# Designing a nanobody against an Aeropyrum Rhs family protein

The target, an Rhs family protein from Aeropyrum (possibly one domain of it): MPGEWLVSDRLQSIKEELKGLEPFSGYVWPLVRAAEKALEEGDVEAAEWLALIAEIRASYARHRAETSRRGRRF

The starting nanobody, with residues numbered sequentially along each chain: QVQLVESGGGLVQAGGSLRLSCAVSGRTDDDTLVGWFRQAPGKEREFVATIVWFEDVTLYADSVKGRFTISRDTAKNMVFLQMNSLKIEDTALYYCAVKSITSSSSPFRPEYYKYWGQGTQVTVSS

Predicted starting complex, target first:
């Protein structure tokens, strides 16, 4: 199964989203970089797992950006 | 800085279940990753499962998928390993360990985990 290709494609999608979520996306970028390093080392399972975590953190960053735009405080 | 204490090991028949606990004391944050490893006599420590402390995201070794479940209780600072359908080959000293996710290192390698517990023995008999 071409998991390397799927993870790389997933990471590219995450990176495009994160650019639109600054400054709320800062804590997500380290996971993206870690996933990319894992891919460079051939560790596809680690890369897939790190990308999953990055996607989850990105969803939290998206929520924070939306909430901040509405003026809510947490 | 971080201390870990495992408990819940013991003797169980094949097909049985055990629940291991890991009490985590010290500072935890969004980047905290807690893993379970095991070591059988004469073998190297091997990865079993890991969990991201706050996102509740898990990863399992192929040999335990579908049988073991890792979970955490952030209010109690506890991580658990529920082990079902135990096999003789699951016999080992089980350790919990902590690393930072942001280190870009693999979650599978024990040498990347900085803090370790003393271990709890699991023995599965036929």
């Amino acid at each position: 199964m071409p998991g390397e290709w799927l993870v790389s494609d997933r990471l590219q999608s995450i990176k495009e989203e994160l650019k639109g979520l600054e400054p709320f996306s800062g804590y997500v970028w380290p996971l993206v970089r870690a996933a990319e390093k894992a891919l460079e080392e051939g560790d596809v399972e680690a890369a897939e797992w790190l990308a999953l975590i990055a996607e989850i953190r990105a969803s939290y960053a998206r929520h924070r950006a939306e909430t901040s735009r509405r003026g809510r405080r947490f | 800085q971080v201390q870990l204490v495992e408990s819940g090991g013991g003797l169980v028949q094949a097909g049985g279940s055990l629940r291991l606990s890991c009490a985590v004391s010290g500072r935890t944050d969004d980047d905290t990753l807690v893993g379970w490893f095991r070591q059988a006599p004469g073998k190297e420590r091997e990865f079993v499962a890991t969990i991201v402390w706050f996102e509740d995201v898990t990863l399992y070794a192929d040999s335990v998928k579908g049988r073991f479940t890792i979970s955490r209780d952030t209010a109690k600072n506890m991580v658990f390993l529920q082990m079902n359908s135990l096999k003789i080959e699951d016999t080992a000293l089980y350790y919990c360990a902590v690393k930072s996710i942001t280190s870009s290192s693999s979650p599978f390698r024990p040498e990347y985990y900085k803090y370790w517990g003393q271990g709890t023995q699991v023995t599965v008999s036929s």

All structures and binding effects here are model predictions, so experiments might show something different.

## Candidate 1: Glu55→Gln

The starting nanobody is our first reference. It has no reliable pose on the target, so its CDR2 residue Glu55 has no known partners. Would Glu55→Gln disrupt binding?

Result: No, predicted binding looks undisturbed. Removing the negative charge leaves the pose unresolved, and the reference stays.

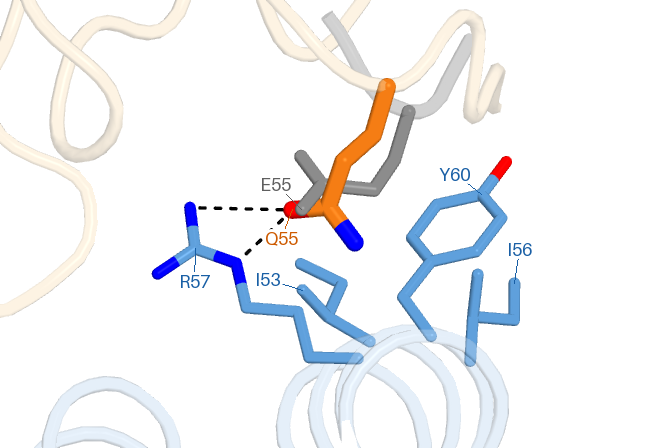
Glu55→Gln with target Ile53, Ile56, Arg57 and Tyr60; close-ups show the old side chain in gray, the new one in orange and target residues in blue. Here and below, any dashes link polar atoms that lie close in one sampled model; the text goes by what most predictions agree on, which may be fewer bonds.

## Candidate 2: Pro107→Ile

The binder's Pro107, in CDR3, has no established contacts either. Does Pro107→Ile cost us anything in binding?

Result: Yes, some predicted binding is lost, so we keep proline. The pose remains uncertain, but proline restricts the backbone and may help hold the loop in a useful shape.

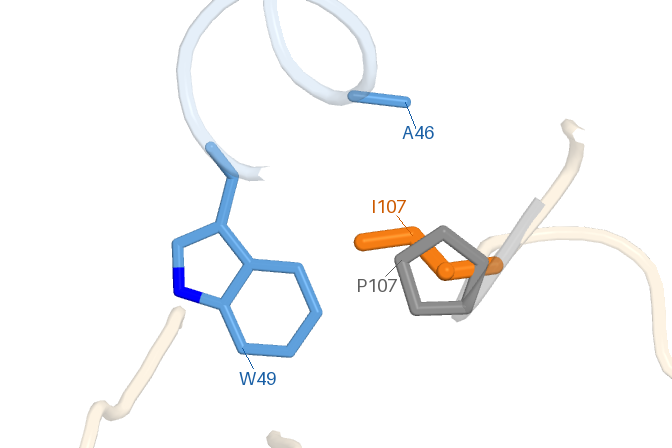
Pro107→Ile with target Ala46 and Trp49.

## Candidate 3: Ser106→Arg

Next door in CDR3 is the small, polar Ser106, its partners also unknown. Is the interaction likely to be reinforced by Ser106→Arg?

Result: No, it is predicted to be left as is. The long, positive side chain does not settle the pose, and serine stays.

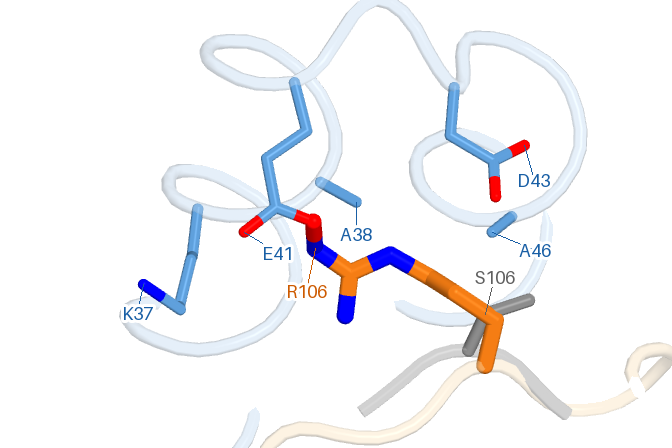
Ser106→Arg with target Lys37, Ala38, Glu41, Asp43 and Ala46.

## Candidate 4: Thr58→Trp

The binder's Thr58, in CDR2, cannot yet be placed against the target. How should Thr58→Trp rank against the reference?

Result: Level with it in predicted binding. A large aromatic ring brings no dependable docking arrangement, and we set it aside.

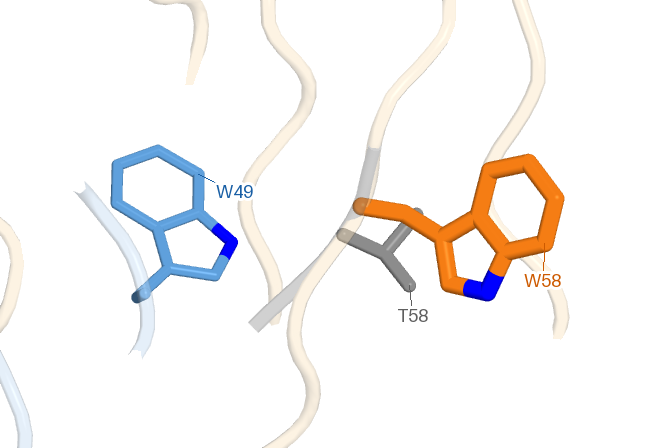
Thr58→Trp with target Trp49.

## Candidate 5: Leu33→Phe + Phe108→Asp

Neither Leu33 in CDR1 nor Phe108 in CDR3 has contacts we can trust. What happens to affinity when Leu33→Phe + Phe108→Asp enters the binder?

Result: Predicted affinity falls, and both are dropped. With the pose still unsettled, we cannot tell whether the added bulk, the new negative charge or the combination is responsible.

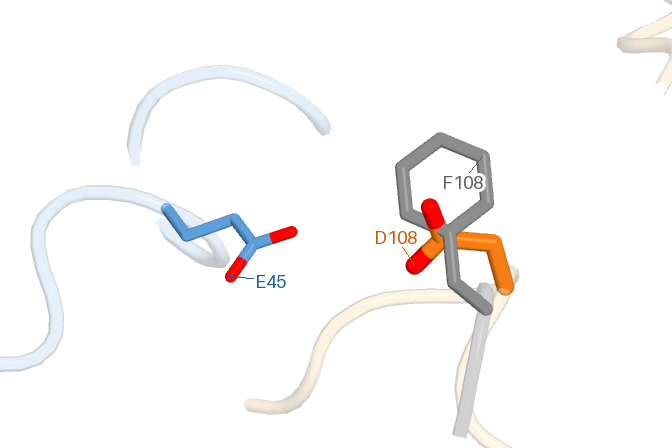
Phe108→Asp with target Glu45, the old binder laid onto the new pose.

## Candidate 6: Ser106→Glu

We return to the binder's Ser106, still without defined partners. Would Ser106→Glu disrupt binding?

Result: Yes, predicted binding suffers, so serine stays. No reliable pose emerges. Since the longer arginine is tolerated here, negative charge is a likelier problem than size.

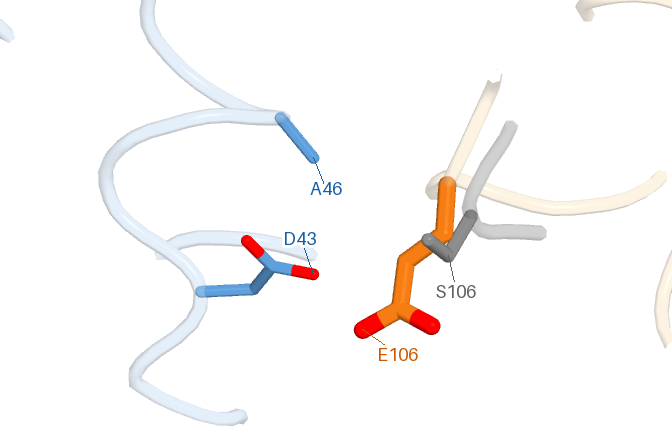
Ser106→Glu with target Asp43 and Ala46.

## Candidate 7: Asp30→Trp

The binder's Asp30 lies in CDR1, with no contacts we can assign. Does Asp30→Trp cost us anything?

Result: No cost; predicted binding holds. Trading an acid for a large ring leaves the placement in doubt and the reference unchanged.

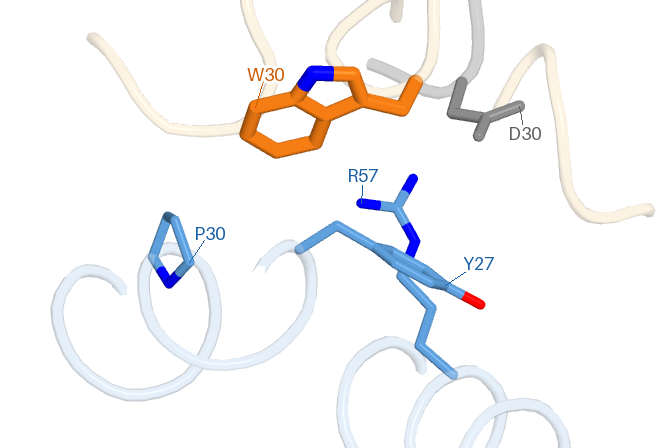
Asp30→Trp with target Tyr27, Pro30 and Arg57.

## Candidate 8: Phe108→Arg

The binder's aromatic Phe108, in CDR3, still has no identified partner. Is the interaction likely to be reinforced by Phe108→Arg?

Result: Yes, the model predicts reinforcement, and this becomes the reference. A credible pose appears, with Arg108 forming salt bridges to target Asp43 and Glu45 and resting against the latter. Its positive charge probably anchors CDR3 on this acidic patch. That would also fit the setback with aspartate here, although Candidate 5 does not isolate that substitution.

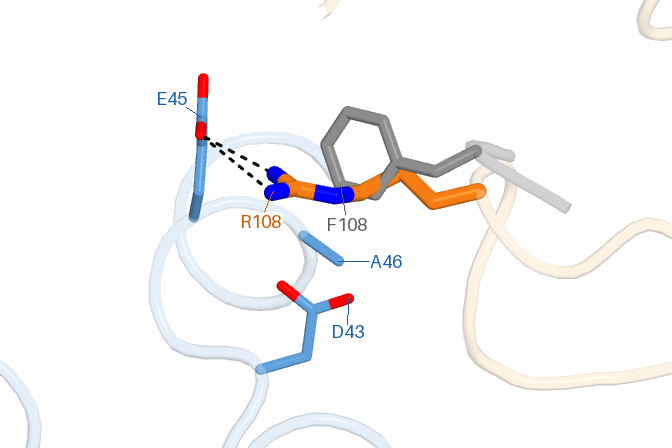
Phe108→Arg with target Asp43, Glu45 and Ala46.

## Candidate 9: Thr58→Pro

In the new reference, CDR2's Thr58 makes a backbone hydrogen bond to target Trp49. How should Thr58→Pro rank?

Result: Above the reference in predicted binding, so proline is carried forward with Arg108. The hydrogen bond survives, while binder Ile101 loses touch with target Ile53. These contacts do not explain the gain; proline may stiffen CDR2 in a suitable shape.

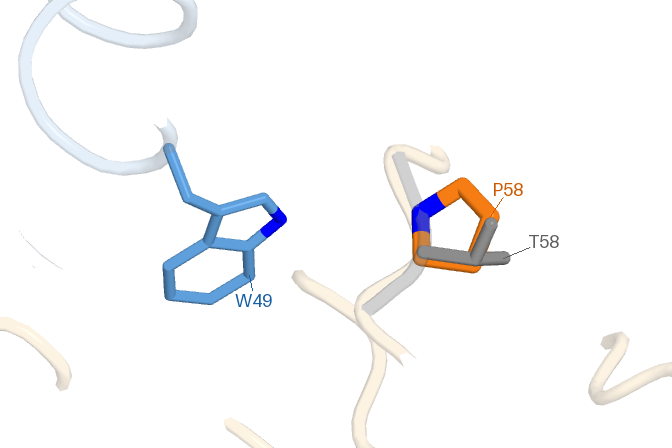
Thr58→Pro with target Trp49.

## Candidate 10: Ser105→Gly

In CDR3, Ser105 lies against target Lys37 and Ala38 and hydrogen-bonds to target Glu41. What happens to affinity with Ser105→Gly?

Result: Predicted affinity rises, and Gly105 joins the reference. Glycine only grazes target Lys37 and Glu41, but binder Ile101 regains target Ile53, and binder Ser106 settles against target Asp43. Removing the side chain may let the loop seat better, outweighing the lost hydrogen bond.

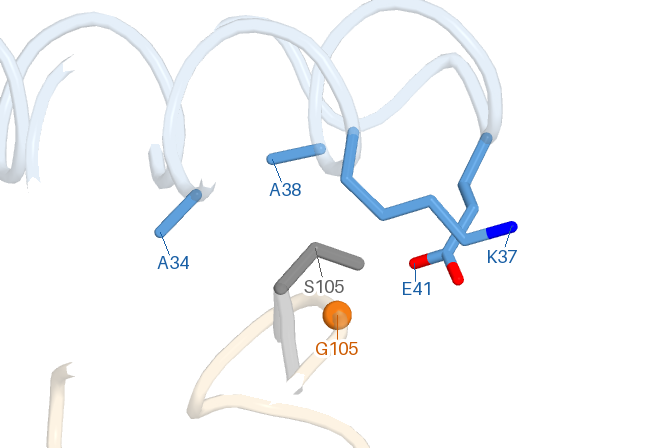
Ser105→Gly with target Ala34, Lys37, Ala38 and Glu41.

## Candidate 11: Ser106→Leu

The binder's Ser106 now touches and hydrogen-bonds to target Asp43, and makes a backbone hydrogen bond to target Glu41. Would Ser106→Leu disrupt binding?

Result: No, predicted binding looks undisturbed, and we keep serine. Leucine gives up those bonds and leans on target Ala38 and Glu41. Elsewhere, binder Phe54 leaves target Tyr60, binder Val57 leaves target Trp49, and binder Tyr112 loses its hydrogen bond to target Glu41. The new packing may offset these losses.

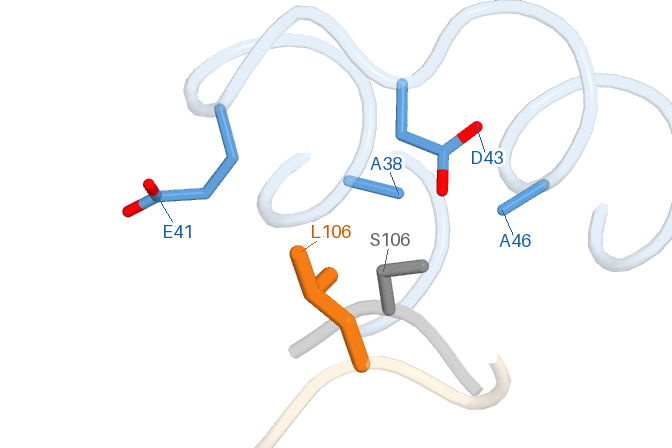
Ser106→Leu with target Ala38, Glu41, Asp43 and Ala46.

## Candidate 12: Asp30→Tyr

CDR1's Asp30 makes a backbone hydrogen bond to target Arg57. Does Asp30→Tyr cost us anything?

Result: No cost is predicted, but no gain either, so aspartate stays. Tyrosine keeps the bond, presumably because it depends on the main chain, and adds contact with target Tyr27. An extra contact need not improve a design.

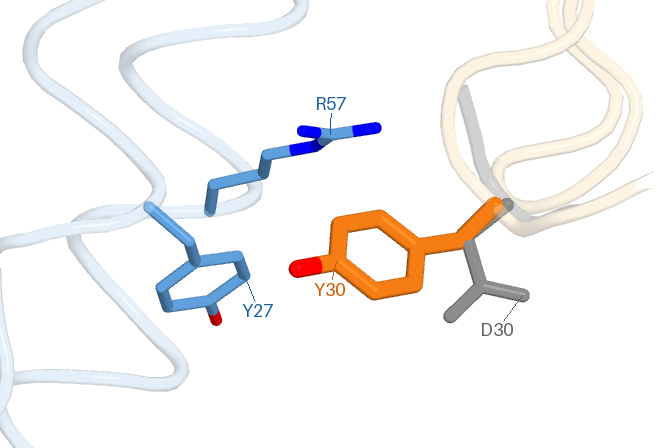
Asp30→Tyr with target Tyr27 and Arg57.

## Candidate 13: Thr102→Phe

The binder's Thr102, in CDR3, sits against target Pro30. Is the interaction likely to be reinforced by Thr102→Phe?

Result: No, the prediction leaves it as is, and threonine stays. The ring reaches target Leu31 as well as Pro30, but binder Ile101 loses contact with target Trp49. One hydrophobic contact seems to be traded for another.

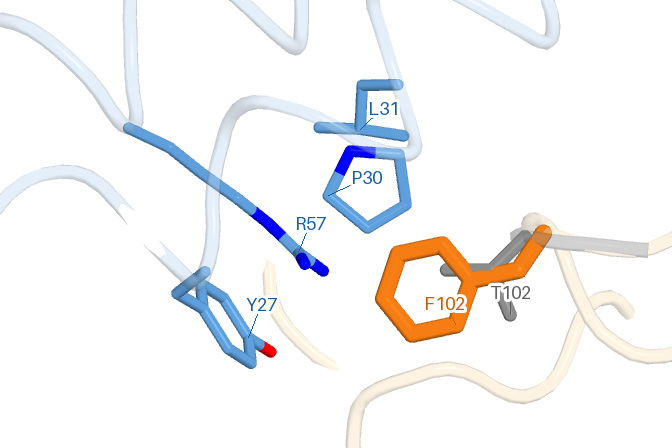
Thr102→Phe with target Tyr27, Pro30, Leu31 and Arg57.

## Candidate 14: Ser106→Val + Arg108→Tyr

In CDR3, Ser106 hydrogen-bonds to target Glu41 and Asp43, while Arg108 pairs with target Asp43 and Glu45. How should Ser106→Val + Arg108→Tyr rank?

Result: Far below the reference in predicted binding, and neither is kept. Val106 only brushes target Asp43. Tyr108 hydrogen-bonds to that aspartate and contacts it and target Ala46, but cannot form salt bridges. Binder Val57, Pro107 and Tyr112 also lose interactions with target Trp49, Ala46 and Glu41, respectively. Losing the positive charge is a plausible cause, though valine may contribute.

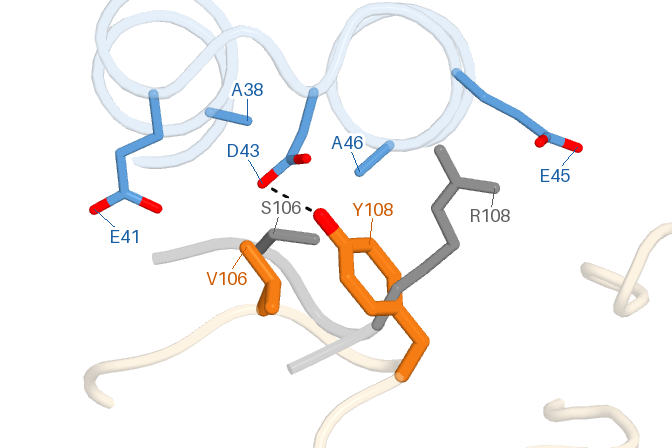
Ser106→Val + Arg108→Tyr with target Ala38, Glu41, Asp43, Glu45 and Ala46.

## Candidate 15: Asp30→Ser

The binder's Asp30 still meets target Arg57 through a backbone hydrogen bond. What happens to affinity with Asp30→Ser?

Result: Predicted affinity holds steady, and the reference stands. The bond persists, although binder Phe54 and Ile101 slip away from target Tyr60 and Trp49, respectively. With tryptophan, tyrosine and serine all tolerated, this side chain appears to matter little.

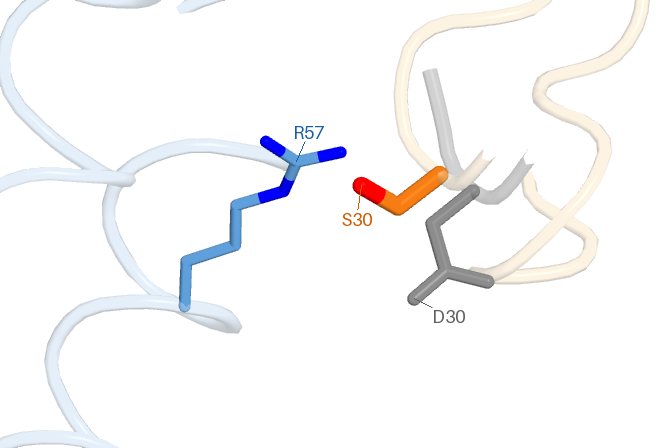
Asp30→Ser with target Arg57.

## Candidate 16: Ile101→Leu

CDR3's Ile101 nestles among target Leu31, Trp49, Leu50 and Ile53. Would Ile101→Leu disrupt binding?

Result: Yes, predicted binding weakens, so isoleucine stays. Leucine no longer reaches target Leu50, though it keeps the other partners. The two side chains have the same size but branch differently, which suggests that this hydrophobic patch is sensitive to shape.

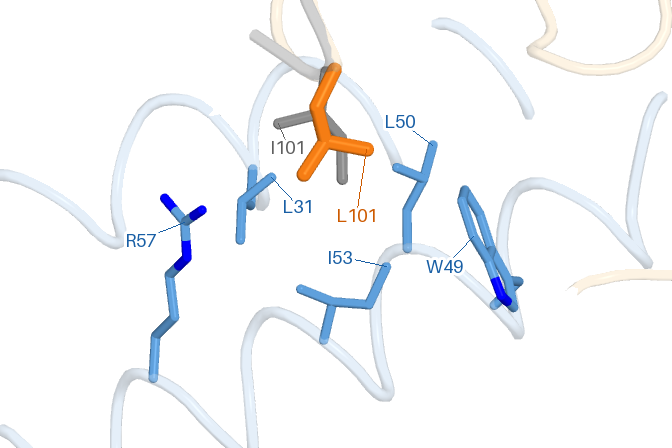
Ile101→Leu with target Leu31, Trp49, Leu50, Ile53 and Arg57.

## Candidate 17: Gly105→Arg

CDR3's Gly105 makes only faint contact with target Lys37 and Glu41. Does Gly105→Arg cost us anything?

Result: Yes, some predicted binding is lost, and glycine stays. Arginine finds no lasting partner, even with target Glu41 nearby, and binder Val57 parts from target Trp49. Since glycine also outperforms serine, the loop probably benefits from minimal bulk or extra backbone freedom here.

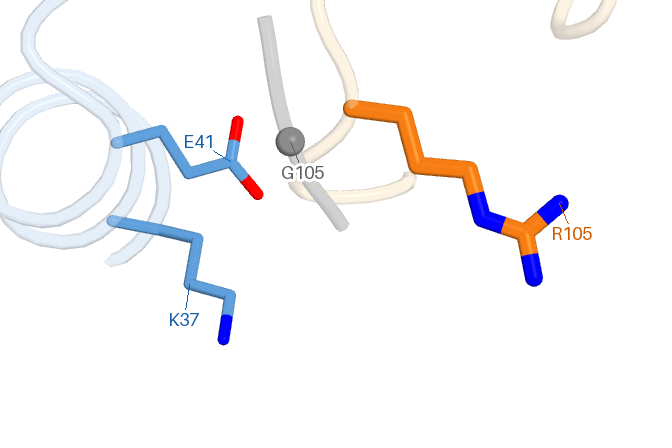
Gly105→Arg with target Lys37 and Glu41.

## Candidate 18: Pro58→Trp + Arg108→Tyr

CDR2's Pro58 has its backbone hydrogen bond to target Trp49, and CDR3's Arg108 its salt bridges to target Asp43 and Glu45. Is the interaction likely to be reinforced by Pro58→Trp + Arg108→Tyr?

Result: No, it is predicted to be severely undermined, and both are discarded. The binder shifts on the target. Trp58 hardly reaches target Trp49, and Tyr108 rests on target Glu45 with no salt bridge. Binder Val57 leaves target Trp49, while binder Leu59 and Asp62 move away from target Glu45. Both large setbacks share Arg108→Tyr, which points toward the missing charge, but that substitution is never tested alone.

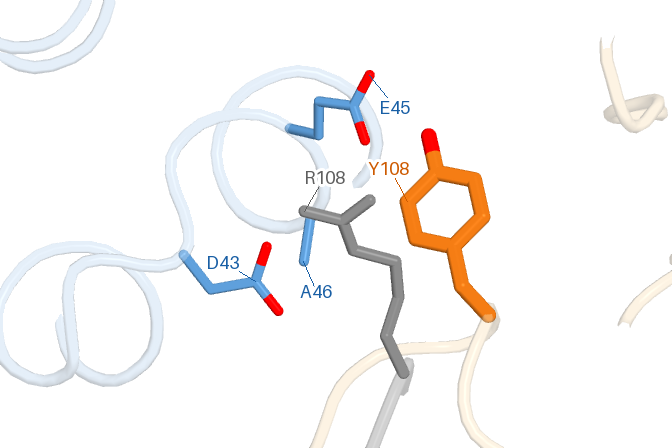
Arg108→Tyr with target Asp43, Glu45 and Ala46.

## Candidate 19: Thr28→Ile + Asp56→Gly

Neither Thr28 in CDR1 nor Asp56 in CDR2 is in consistent contact with the target. How should Thr28→Ile + Asp56→Gly rank?

Result: Above the reference in predicted binding, and both are carried forward. Neither new residue holds a contact, and binder Asp30 loses its backbone bond to target Arg57, so the contacts do not explain the gain. Altered loop shape or reduced negative charge might, but we cannot credit either substitution alone.

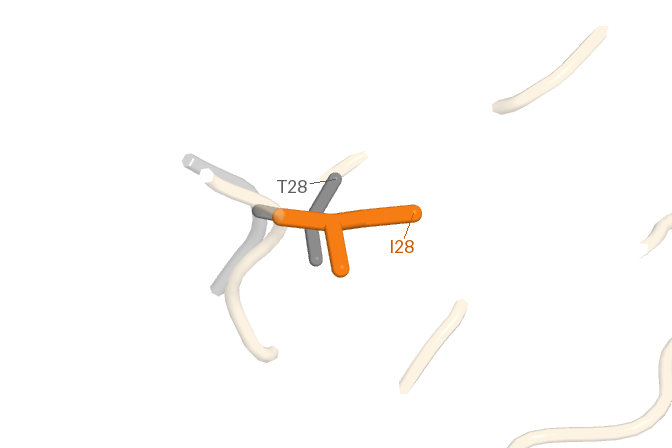
Close-up of Thr28→Ile, with no target residue near enough to draw.

## The final design

Candidate 19 is the best overall, carrying Thr28→Ile + Asp56→Gly + Thr58→Pro + Ser105→Gly + Phe108→Arg. It is predicted to bind far better than the starting nanobody, with moderate confidence in the modelled interface.

Final sequence: QVQLVESGGGLVQAGGSLRLSCAVSGRIDDDTLVGWFRQAPGKEREFVATIVWFEGVPLYADSVKGRFTISRDTAKNMVFLQMNSLKIEDTALYYCAVKSITSSGSPRRPEYYKYWGQGTQVTVSS

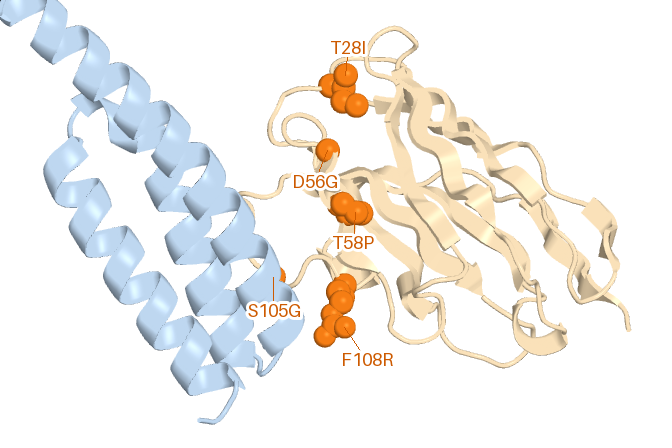
The whole final complex, with the target in pale blue, the binder in pale orange and side chains that differ from the start as orange spheres.

## What this target wants from a binder

The predictions favor a positive side chain at binder position 108, where arginine pairs with target Asp43 and Glu45. Binder Lys65 also forms a salt bridge to target Glu45, while binder Asp62 sits near it with a like charge. At target Arg57 the charges are reversed, with binder Asp31 and Glu55 supplying the acids.

They also favor well-fitted hydrophobic side chains around target Trp49. Binder Ile101 covers it together with target Leu31, Leu50 and Ile53, and binder Leu33, Thr50, Val52, Leu59 and Pro107 also pack against that tryptophan. Toward the edges, binder Phe54 meets target Tyr60, and binder Ser106 and Tyr112 hydrogen-bond to target Glu41. Many of these positions are never varied alone, so their importance is inferred from the structure.

Loop shape appears to matter too: the predictions favor proline at binder positions 58 and 107, glycine at 105, and the Ile28 and Gly56 pair. Extra bulk at 30 or 102 brings no predicted benefit. They argue against glutamate at 106, arginine at 105, leucine at 101 and, on the evidence of paired substitutions, giving up the positive charge at 108.